The target was bacterial ornithine carbamoyltransferase: MIAAVISLTGHDFIDVADLDRKQLRQILDRAHAIKAGRWSERPLGGRHIAMLFQKPSHRTRVSFEVGIARLGGSTTTLTENDVQLGVRESVSDAARVLDRYVDGVVARLRSHEDLVRLADASEKPVINGLTDRSHPCQVLADLMTIEEVRGDLRAQHVVYIGDGNNIATSLIEASALSGFALTVISPPGHQPPASVLERARSIDSGTHTVALTDDITNLDGATAIYTDVWTSMGQEREQQARRKAFMRYQVNQAVMDMAPNAVFMHCLPAHRGEEVTDEVIDGPRSVVFQQAGNRLYAQMALMSEIFGEGVARAQGAGQ

The starting design was a 65-residue minibinder: MSKEEIREALEARHSELWYQYAKAQRRNGIPEERGEPDPAIPEEAKRIMEQIQEVLRQLEELERQ

Modelled complex:
């Protein structure tokens, strides 16, 4: 008898919401098993993955390169200097050429629209390493970390304090799928787009809620406090105005004292003295390096599901 | 089909429909390289969501047995 597994074979992974609840659970269970040494298969044997990076990112690049190697695969890295998408050739043509050489693509692109175009044109799996709209692989690692340090996601209350950016978008989608309560605390004018909240409601037509507020004291029952940089890459001209808007939203010890059961989370790199103080990020409740380490295991789990064989439905005897 | 086999088939159907819905939704409003967004995408997404709701209804009915 063959147990049914919800297949991800051949899928792209662009946003957290590409997964249903069972697929997300499968990935997280696999990630925990990999980290514990209970799962060590190498389903990427003989496979080549292109690493397409418009911007440098040591954490994303190294975690995928090492993870793919541990799964038996190989990588080749293409930087902006190697390939100028949309300049020297269309995104669609680049995708079709890469399809001839590689079995999949991990892409860190500035434009989410370009990543969607790449995925639409490619017949091979395309995985979002990071875009201006979402950071889904980080949030997989964050969920794994919350499970390790707090337990069942459905019992959690995550409070995100900061800009309604790509991390906030991916956390909102994860909240709808996993059932943890999410509060997003942002200054006026810096909230997540309404369209992100509308999508989250379509994921869960039940009782799930995402609360938005500009009140940093709204921390009741928080089991995690999550922040990110105030100024994302590409917003450098806005830096002074953003510092003024966000200065009352720094995660310092006083904030952590108002949420005494919460761990501190950040996707890194942190701008110490801006969104978070040294005392908090270096403090005993900080799990930021556990989050970073779990990128490896969550991404290995994801890749093993996308490139692994799906469950064959046998008629009769178990083969 | 056993109850368990029916459940597994419905769950596989749900996962495939969900993936197709997510694909349609991420394309919604995105201009094609030569022009305007595909106006059929919103209607495609609605049709897929209706099929998702039907599968969920069938799963609820199965669990009541």
């Amino acid at each position: 008898m063959i147990a049914a597994v919800i297949s991800l074979t051949g899928h792209d992974f662009i946003d957290v919401a590409d997964l249903d609840r069972k697929q997300l659970r499968q990935i997280l269970d696999r990630a925990h098993a990999i980290k514990a040494g209970r799962w060590s298969e190498r389903p990427l044997g003989g496979r080549h993955i292109a690493m397409l990076f418009q911007k440098p990112s040591h954490r994303t690049r190294v975690s995928f390169e090492v993870g793919i190697a541990r799964l038996g695969g190989s990588t080749t890295t293409l930087t902006e200097n190697d390939v100028q998408l949309g300049v020297r050739e269309s995104v669609s043509d680049a995708a079709r050429v890469l399809d001839r050489y590689v079995d999949g693509v991990v892409a860190r692109l500035r434009s989410h629209e370009d990543l969607v175009r790449l995925a639409d044109a490619s017949e091979k799996p395309v995985i979002n390493g990071l875009t201006d709209r979402s950071h889904p692989c980080q949030v997989l690692a964050d969920l794994m970390t919350i499970e390790e340090v707090r337990g069942d996601l459905r019992a959690q209350h995550v409070v995100y304090i900061g800009d309604g950016n790509n991390i906030a978008t991916s956390l909102i989608e994860a909240s709808a799928l996993s059932g943890f309560a999410l509060t997003v605390i942002s200054p006026p004018g810096h909230q997540p787009p309404a369209s992100v909240l509308e999508r989250a409601r379509s994921i869960d037509s039940g009782t799930h809620t995402v609360a938005l507020t500009d009140d940093i004291t709204n921390l009741d029952g928080a089991t995690a406090i999550y922040t990110d940089v105030w100024t994302s890459m590409g917003q450098e001209r806005e830096q002074q105005a953003r510092r003024k808007a966000f200065m009352r939203y720094q995660v310092n010890q006083a904030v952590m004292d108002m949420a005494p059961n919460a761990v501190f989370m950040h996707c890194l790199p942190a701008h110490r003295g801006e969104e978070v103080t040294d005392e908090v990020i270096d403090g005993p409740r900080s799990v930021v390096f556990q989050q970073a380490g779990n990128r490896l295991y969550a991404q290995m789990a994801l890749m093993s599901e996308i490139f692994g064989e799906g469950v064959a439905r046998a008629q009769g005897a178990g083969q | 089909m056993s109850k368990e086999e029916i459940r597994e088939a419905l769950e596989a159907r749900h996962s495939e429909l969900w993936y197709q819905y997510a694909k349609a939704q991420r394309r919604n409003g995105i201009p094609e390289e030569r022009g305007e967004p595909d106006p059929a995408i919103p209607e495609e997404a609605k049709r897929i969501m209706e099929q998702i709701q039907e599968v969920l209804r069938q799963l609820e009915e199965l669990e009541r047995q």

The binder's first helix lay across two parts of the target: an N-terminal stretch that included Asp12, Asp18, Asp20 and Lys22, and a helix carrying Glu113, Val116, Arg117 and Asp120. Every structure and every effect on binding reported here came from computation, with no experiment behind it.

## Mutant 1

Binder Trp18 was changed to His, Tyr21 to Trp and Gln53 to Lys. Trp18 had hydrogen-bonded to the backbone of target Ala17 and Leu19 and rested against Asp20 and Ile203; the other two had no lasting contact.

Given these changes, the mutant was expected to bind better than the starting design, and it was kept. His18 preserved the backbone bonds, Trp21 lay against target Arg199 and Ile203, and binder Met49 reached target Ser202. Lys53 stayed free. The larger ring at 21 probably buried more surface, though its effect was not isolated.

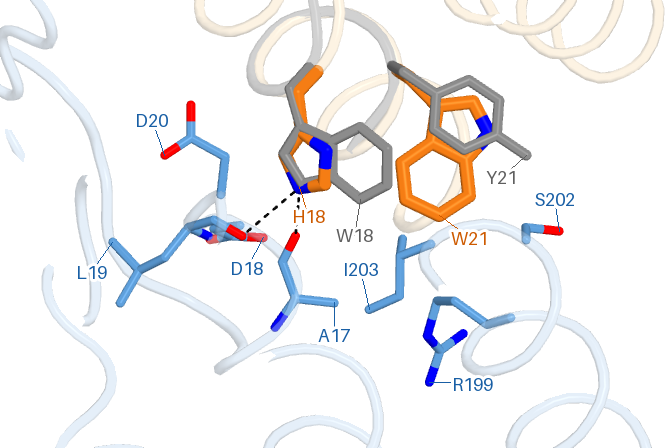
Trp18 to His and Tyr21 to Trp near target Ala17, Leu19, Arg199 and Ile203, with old side chains gray, new ones orange and target residues blue. These views use one predicted model apiece and draw its polar contacts as dashes; the description keeps to bonds found in a majority of the models.

## Mutant 2

The binder changes were Glu11 to Ile, Arg27 to Trp and Glu33 to His. Glu11 and Arg27 had formed salt bridges with target Lys22 and Asp120, respectively, and Glu33 had hydrogen-bonded to the backbone of target Val91 and Ser92.

With these applied, predicted binding went down sharply, and they were dropped. The binder could not be placed reliably. Losing several polar anchors at once may have been responsible.

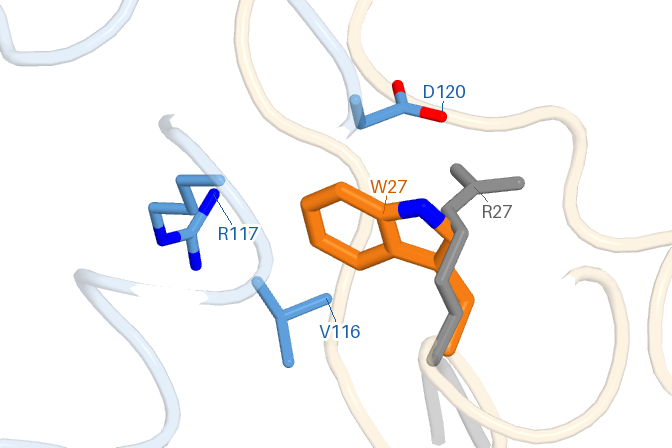
Arg27 to Trp beside target Val116, Arg117 and Asp120.

## Mutant 3

This mutant combined Arg26 to Tyr, Pro31 to Val and Glu33 to Ile. Binder Arg26 had paired with target Asp12 and Asp18, Pro31's backbone had bonded to target Arg117, and Glu33 to target Val91 and Ser92.

The set was predicted to be strongly detrimental to binding and was discarded. Tyr26 hydrogen-bonded to target Asp18, Val31 lost contact, and Ile33 only grazed target Arg133. A neutral tyrosine was probably a poor substitute for arginine among the aspartates.

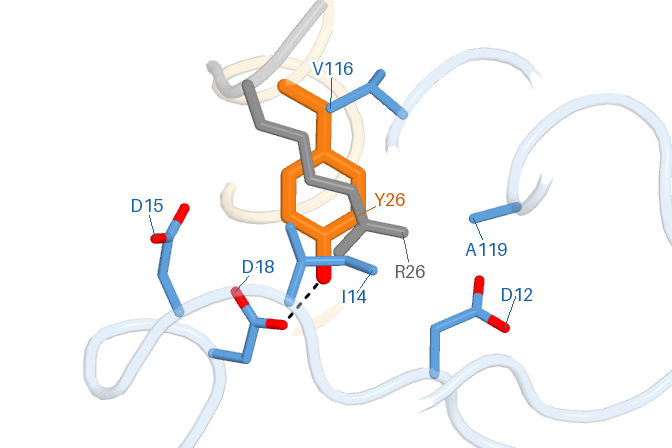
Arg26 to Tyr among target Asp12, Ile14, Asp18 and Val116.

## Mutant 4

Binder Glu11 was changed to Asn, Ser15 to Ala, Gln25 to Asp and Gly29 to Thr. Glu11 had paired with target Lys22 and Ser15 had hydrogen-bonded to target Asp20; the others had no regular partner.

Modelling indicated that the changes helped binding, and all were carried forward. Asp25 formed a salt bridge with target Arg199, Asn11 lay against target Ile6 and Lys22, Ala15 met target Gln23, and Thr29 brushed target Arg133. Binder His14 took over bonding to target Asp20. The new charge pair plausibly helped offset Arg26's lost bridge to target Asp12.

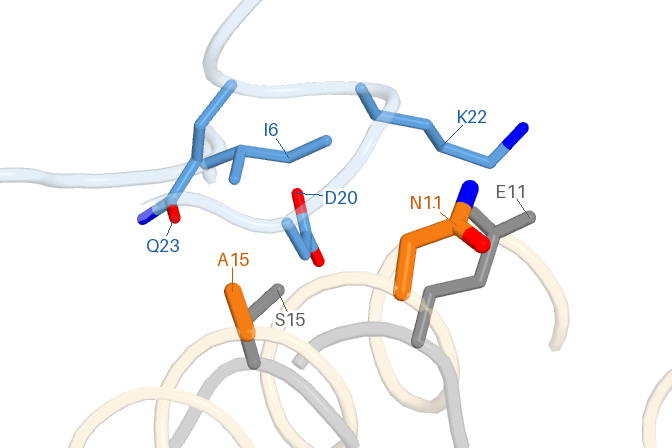
Glu11 to Asn and Ser15 to Ala near target Ile6, Asp20, Lys22 and Gln23.

## Mutant 5

The binder changes were Ala22 to Asn, Ile30 to His and Arg34 to Tyr. Ala22's backbone had bonded to target Arg199, Ile30 had rested on target Glu113, and Arg34 had been unengaged.

Binding was expected to decrease greatly relative to the best design so far, so mutant 4 stood. No dependable arrangement emerged. Crowding at 22 or added polarity at 30 was a possible cause.

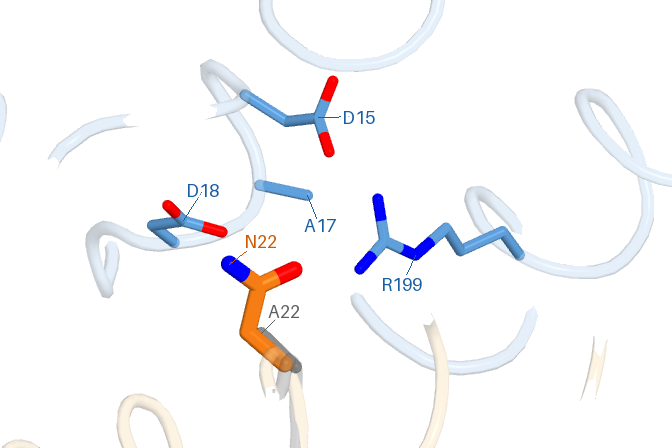
Ala22 to Asn, overlaid on the earlier pose, near target Asp15, Ala17, Asp18 and Arg199.

## Mutant 6

This mutant combined His18 to Arg, Tyr19 to Arg and Ala22 to Phe. Binder His18 had bonded to the target backbone at Ala17 and Leu19, and Tyr19 at Asp12; Ala22's own backbone had bonded to target Arg199.

The predicted outcome for engagement was a large loss, and the set was rejected. The binder's position was uncertain. The changes may have broken close-fitting backbone bonds while forcing bulk into a small space.

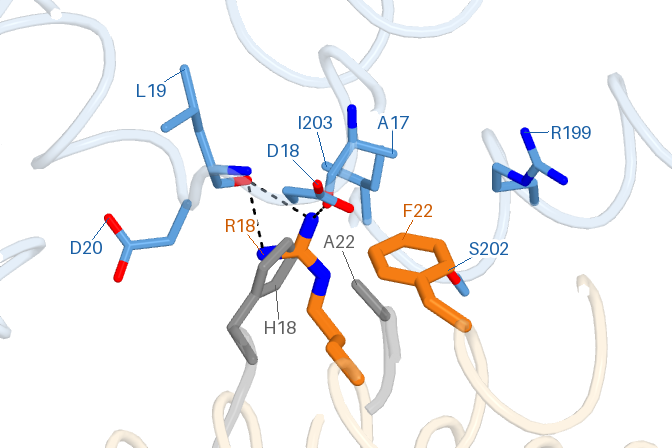
His18 to Arg and Ala22 to Phe near target Ala17, Asp18, Leu19 and Arg199.

## Mutant 7

Ala15 to Ser, Trp21 to Tyr and Thr29 to Gly restored three starting binder residues. Ala15 had touched target Gln23, Trp21 had covered target Arg199, Ser202 and Ile203, and Thr29 had grazed target Arg133.

Given these reversions, binding was expected to fall far short of the best design so far, and none was kept. Ser15 regained target Asp20 as binder His14 lost it, while Tyr21 and Gly29 made no lasting contact. As in mutant 1, the tryptophan's packing seemed valuable.

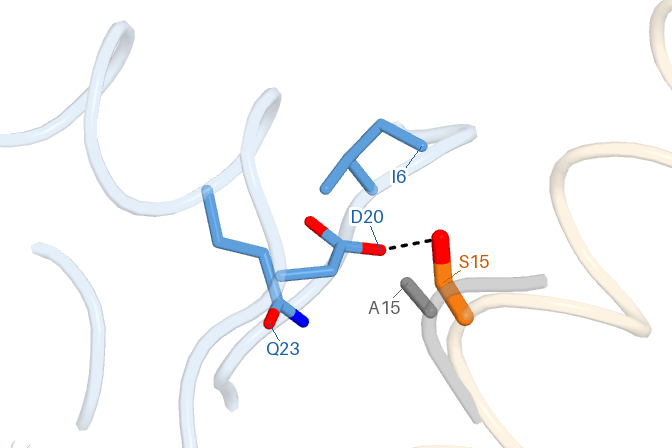
Ala15 to Ser near target Ile6, Asp20 and Gln23.

## Mutant 8

The binder changes were Ala15 to Leu, Arg26 to Tyr, Arg27 to Tyr and Glu32 to His. Ala15 had met target Gln23, and Arg26 had paired with target Asp15 and Asp18. Arg27 and Glu32 had only skimmed target Asp120 and Arg117, respectively.

With these applied, computed binding went down steeply, and they were dropped. The model gave no trustworthy placement. Removing the positive charge at 26 was again a suspect.

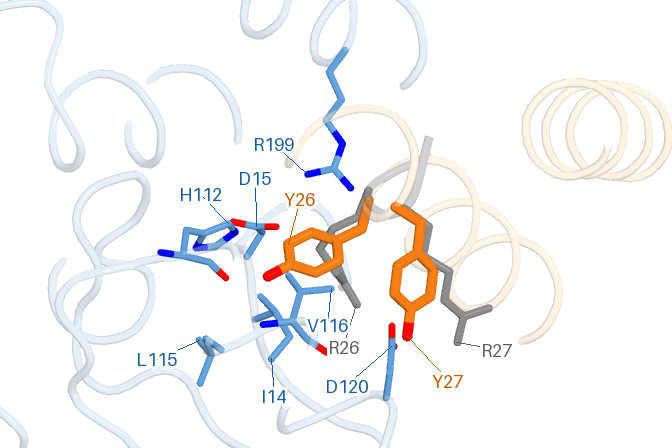
Arg26 to Tyr and Arg27 to Tyr, overlaid on the earlier pose, near target Ile14, Asp15, Val116 and Asp120.

## Mutant 9

Binder Arg26 was changed to Gln, Thr29 to Gln and Ile30 to Phe. Arg26 had contacted target Ile14, Asp15 and Asp18, Thr29 had brushed target Arg133, and Ile30 had leaned on target Glu113.

The combination was predicted to be highly detrimental to binding and was set aside. The binder adopted a different pose, with all three new residues against target Pro269. This suggested that its hold on the original site had weakened and that the new contacts did not compensate.

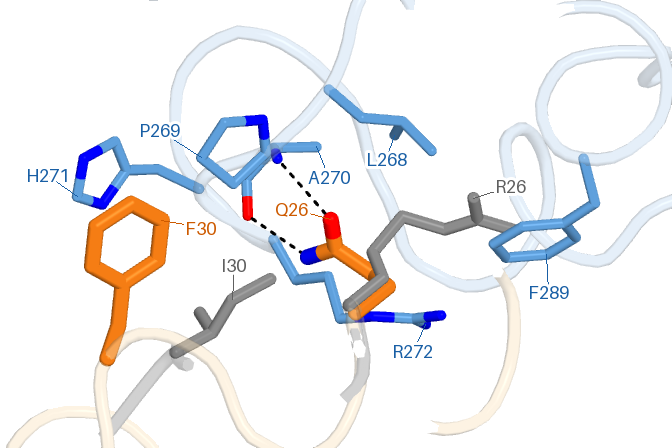
Arg26 to Gln and Ile30 to Phe near target Pro269, Ala270, His271 and Phe289, with the old binder overlaid on the new pose.

## Mutant 10

This mutant combined Glu4 to Gln, Arg27 to Trp and Glu32 to Arg. Binder Glu4 had been free, while Arg27 had lightly touched target Asp120, and Glu32 target Arg117.

In the computed evaluation, the changes helped binding, and this mutant replaced mutant 4. Trp27 lay across target Glu113, Val116 and Arg117, Arg32 grazed target Glu113, and Gln4 remained free. Binder Arg34 gained a salt bridge with target Asp114, and Thr29's backbone bonded to target Arg133. Fuller coverage of this target helix may have explained the gain. Trp27 had also appeared in mutant 2, so the accompanying residues evidently mattered.

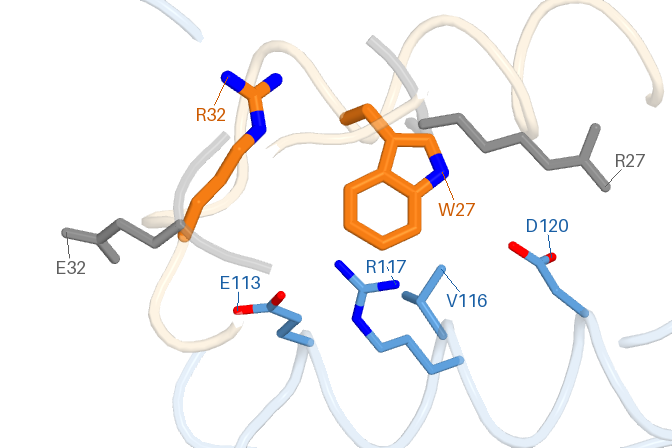
Arg27 to Trp and Glu32 to Arg beside target Glu113, Val116, Arg117 and Asp120.

## Mutant 11

The binder changes were Ile30 to Arg, Pro31 to Ser and Arg34 to Tyr. Ile30 had nestled against target His112, Glu113 and Val116, Pro31 had skimmed target Glu113, and Arg34 had engaged target Glu113 and Asp114.

Once these were included, binding was expected to decrease markedly, so mutant 10 stood. The complex was too uncertain to interpret. Losing compact nonpolar packing at 30 and the charge at 34 could both have contributed.

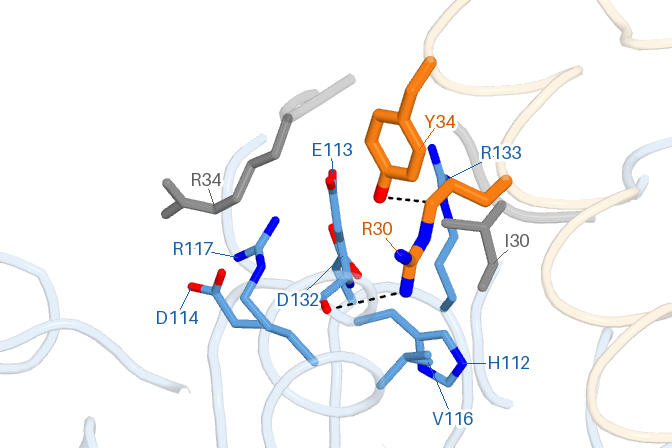
Ile30 to Arg and Arg34 to Tyr near target His112, Glu113, Asp114 and Val116.

## Mutant 12

Binder Glu8 was changed to Trp, Asn11 to Asp, Ile30 to Arg and loop residue Gly35 to Gln. Glu8 had touched target Ala4, and Asn11 target Lys22. Ile30 had sat against target His112, Glu113 and Val116, with Gly35 just reaching target Glu113 and Arg117.

The modelled outcome for engagement was a large loss, and nothing was retained. No reliable contacts were available to explain it, although Arg30, shared with mutant 11, was a candidate.

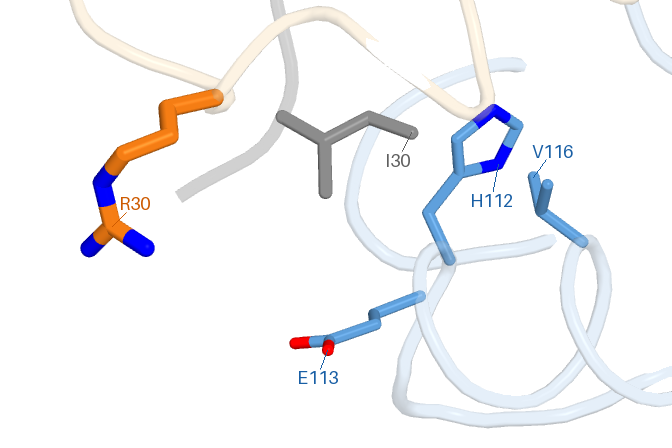
Ile30 to Arg, overlaid on the earlier pose, near target His112, Glu113 and Val116.

## Mutant 13

This mutant combined Glu8 to Asn, Pro31 to Leu and Leu56 to Glu. Binder Glu8 had rested on target Ala4, Pro31 had grazed target Glu113, and Leu56, on the second helix, had been unengaged.

Given these changes, the mutant was expected to surpass the best design so far in binding, and it was adopted. Glu56 formed a salt bridge with target Arg21, Asn8 only brushed target Ala4, and Leu31 was free. Binder Asn11 gained a hydrogen bond to target Lys22, and Ala15's backbone bonded to target Asp20. These additions may have outweighed lost bonds to target Asp114 and Arg133.

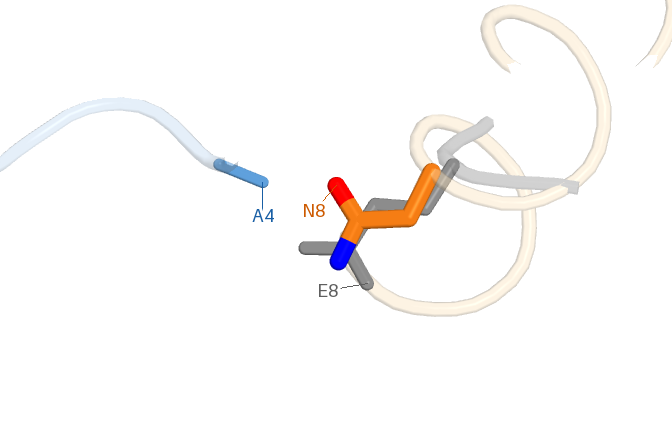
Glu8 to Asn beside target Ala4.

## Mutant 14

The binder changes were Ala15 to Asn, Ala22 to Arg, Arg26 to Ile and Lys53 to Leu. Ala15 had contacted target Asp20 and Gln23, and Ala22 target Asp18 and Arg199. Arg26 had paired with target Asp18, and Lys53 had skimmed target Ser202.

With these applied, predicted binding went far down, and they were discarded. No convincing pose was found. Enlarging both alanines while removing Arg26's charge probably disrupted the fit.

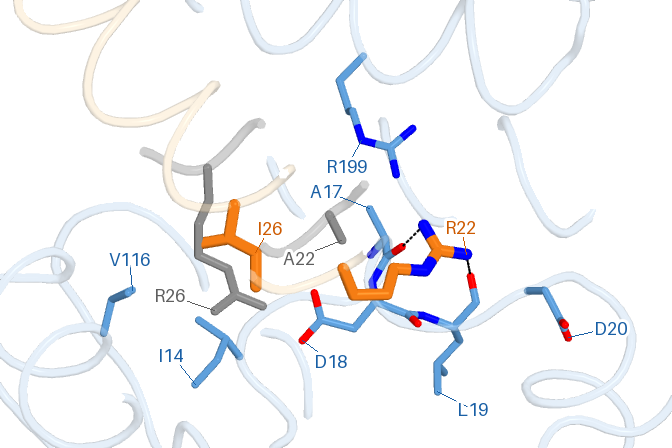
Arg26 to Ile and Ala22 to Arg near target Ile14, Asp18, Val116 and Arg199.

## Mutant 15

Binder Asn11 was changed to Trp, Ala22 to Arg and Met49 to Leu. Asn11 had contacted target Ile6 and Lys22, Ala22 target Asp18 and Arg199, and Met49 target Ser202.

The set was predicted to be very detrimental to binding, and mutant 13 stood. Arg22 formed salt bridges with target Asp15 and Asp18 but sat near the target's positive Arg199. Trp11 lacked the hydrogen bond to target Lys22, Leu49 scarcely reached target Ser202, and binder Ala15 lost its contacts. The new salt bridges apparently could not repay the repulsion and looser fit.

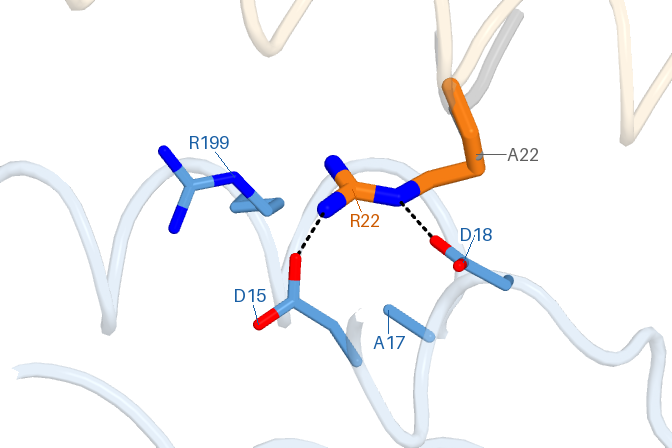
Ala22 to Arg among target Asp15, Ala17, Asp18 and Arg199.

## Mutant 16

This mutant combined Arg7 to Glu, Trp27 to Arg, Ile30 to Leu and Glu50 to Ala. Binder Trp27 and Ile30 had both lain against target Glu113 and Val116, with Trp27 also reaching target Arg117 and Asp120. The other two had been free.

Modelling indicated that the changes helped binding, and they were kept. Leu30 preserved the packing, Arg27 only grazed target Asp120, and Glu7 and Ala50 stayed free. Binder Glu56 lost its salt bridge, and Trp21 its contact with target Arg199. The contacts did not explain the gain.

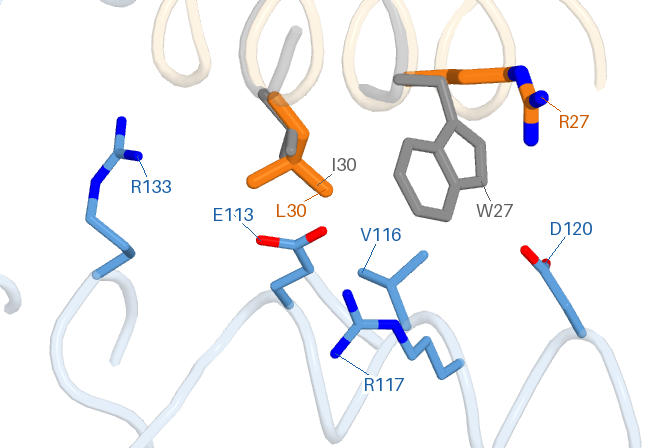
Trp27 to Arg and Ile30 to Leu near target Glu113, Val116, Arg117 and Asp120.

## The resulting design

Mutant 16, built on mutants 1, 4, 10 and 13, was the best overall. Its interface was modelled with confidence, and it was predicted to bind far better than the starting design.

Its sequence was: MSKQEIENALNARHAELHYQWAKADRRNTLLRERGEPDPAIPEEAKRIMAQIKEVERQLEELERQ

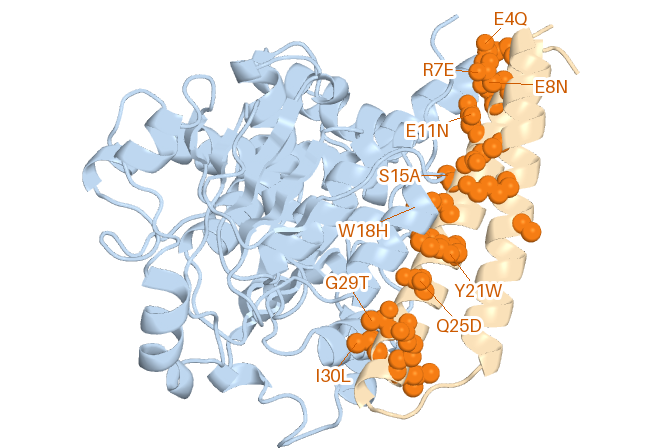
The whole final complex, with the target pale blue, the binder pale orange and side chains that differ from the start as orange spheres.

## What the predictions favored

Because changes always came in groups, preferences at single positions remained inferences. The binder's first helix carried the interface. The predictions favored hydrogen-bonding rings at His18 and Tyr19, facing the target backbone, and a broad ring at Trp21 over target Ser202 and Ile203, supported by binder Met49. They favored complementary charges, with Arg26 against target Asp15 and Asp18 and Asp25 against target Arg199. Small alanines suited binder positions 15 and 22, a neutral amide suited 11 beside target Lys22, and Ile or Leu suited 30 against target Glu113 and Val116. Position 27 accommodated Arg or Trp.

The binder changes to avoid, seen only in mutants with much weaker predicted binding, were enlarging Ala22, replacing Arg26, putting an aromatic or charged residue at 30, and removing the charge from Glu33 or Arg34, which ended up paired with target Arg133 and Glu113, respectively.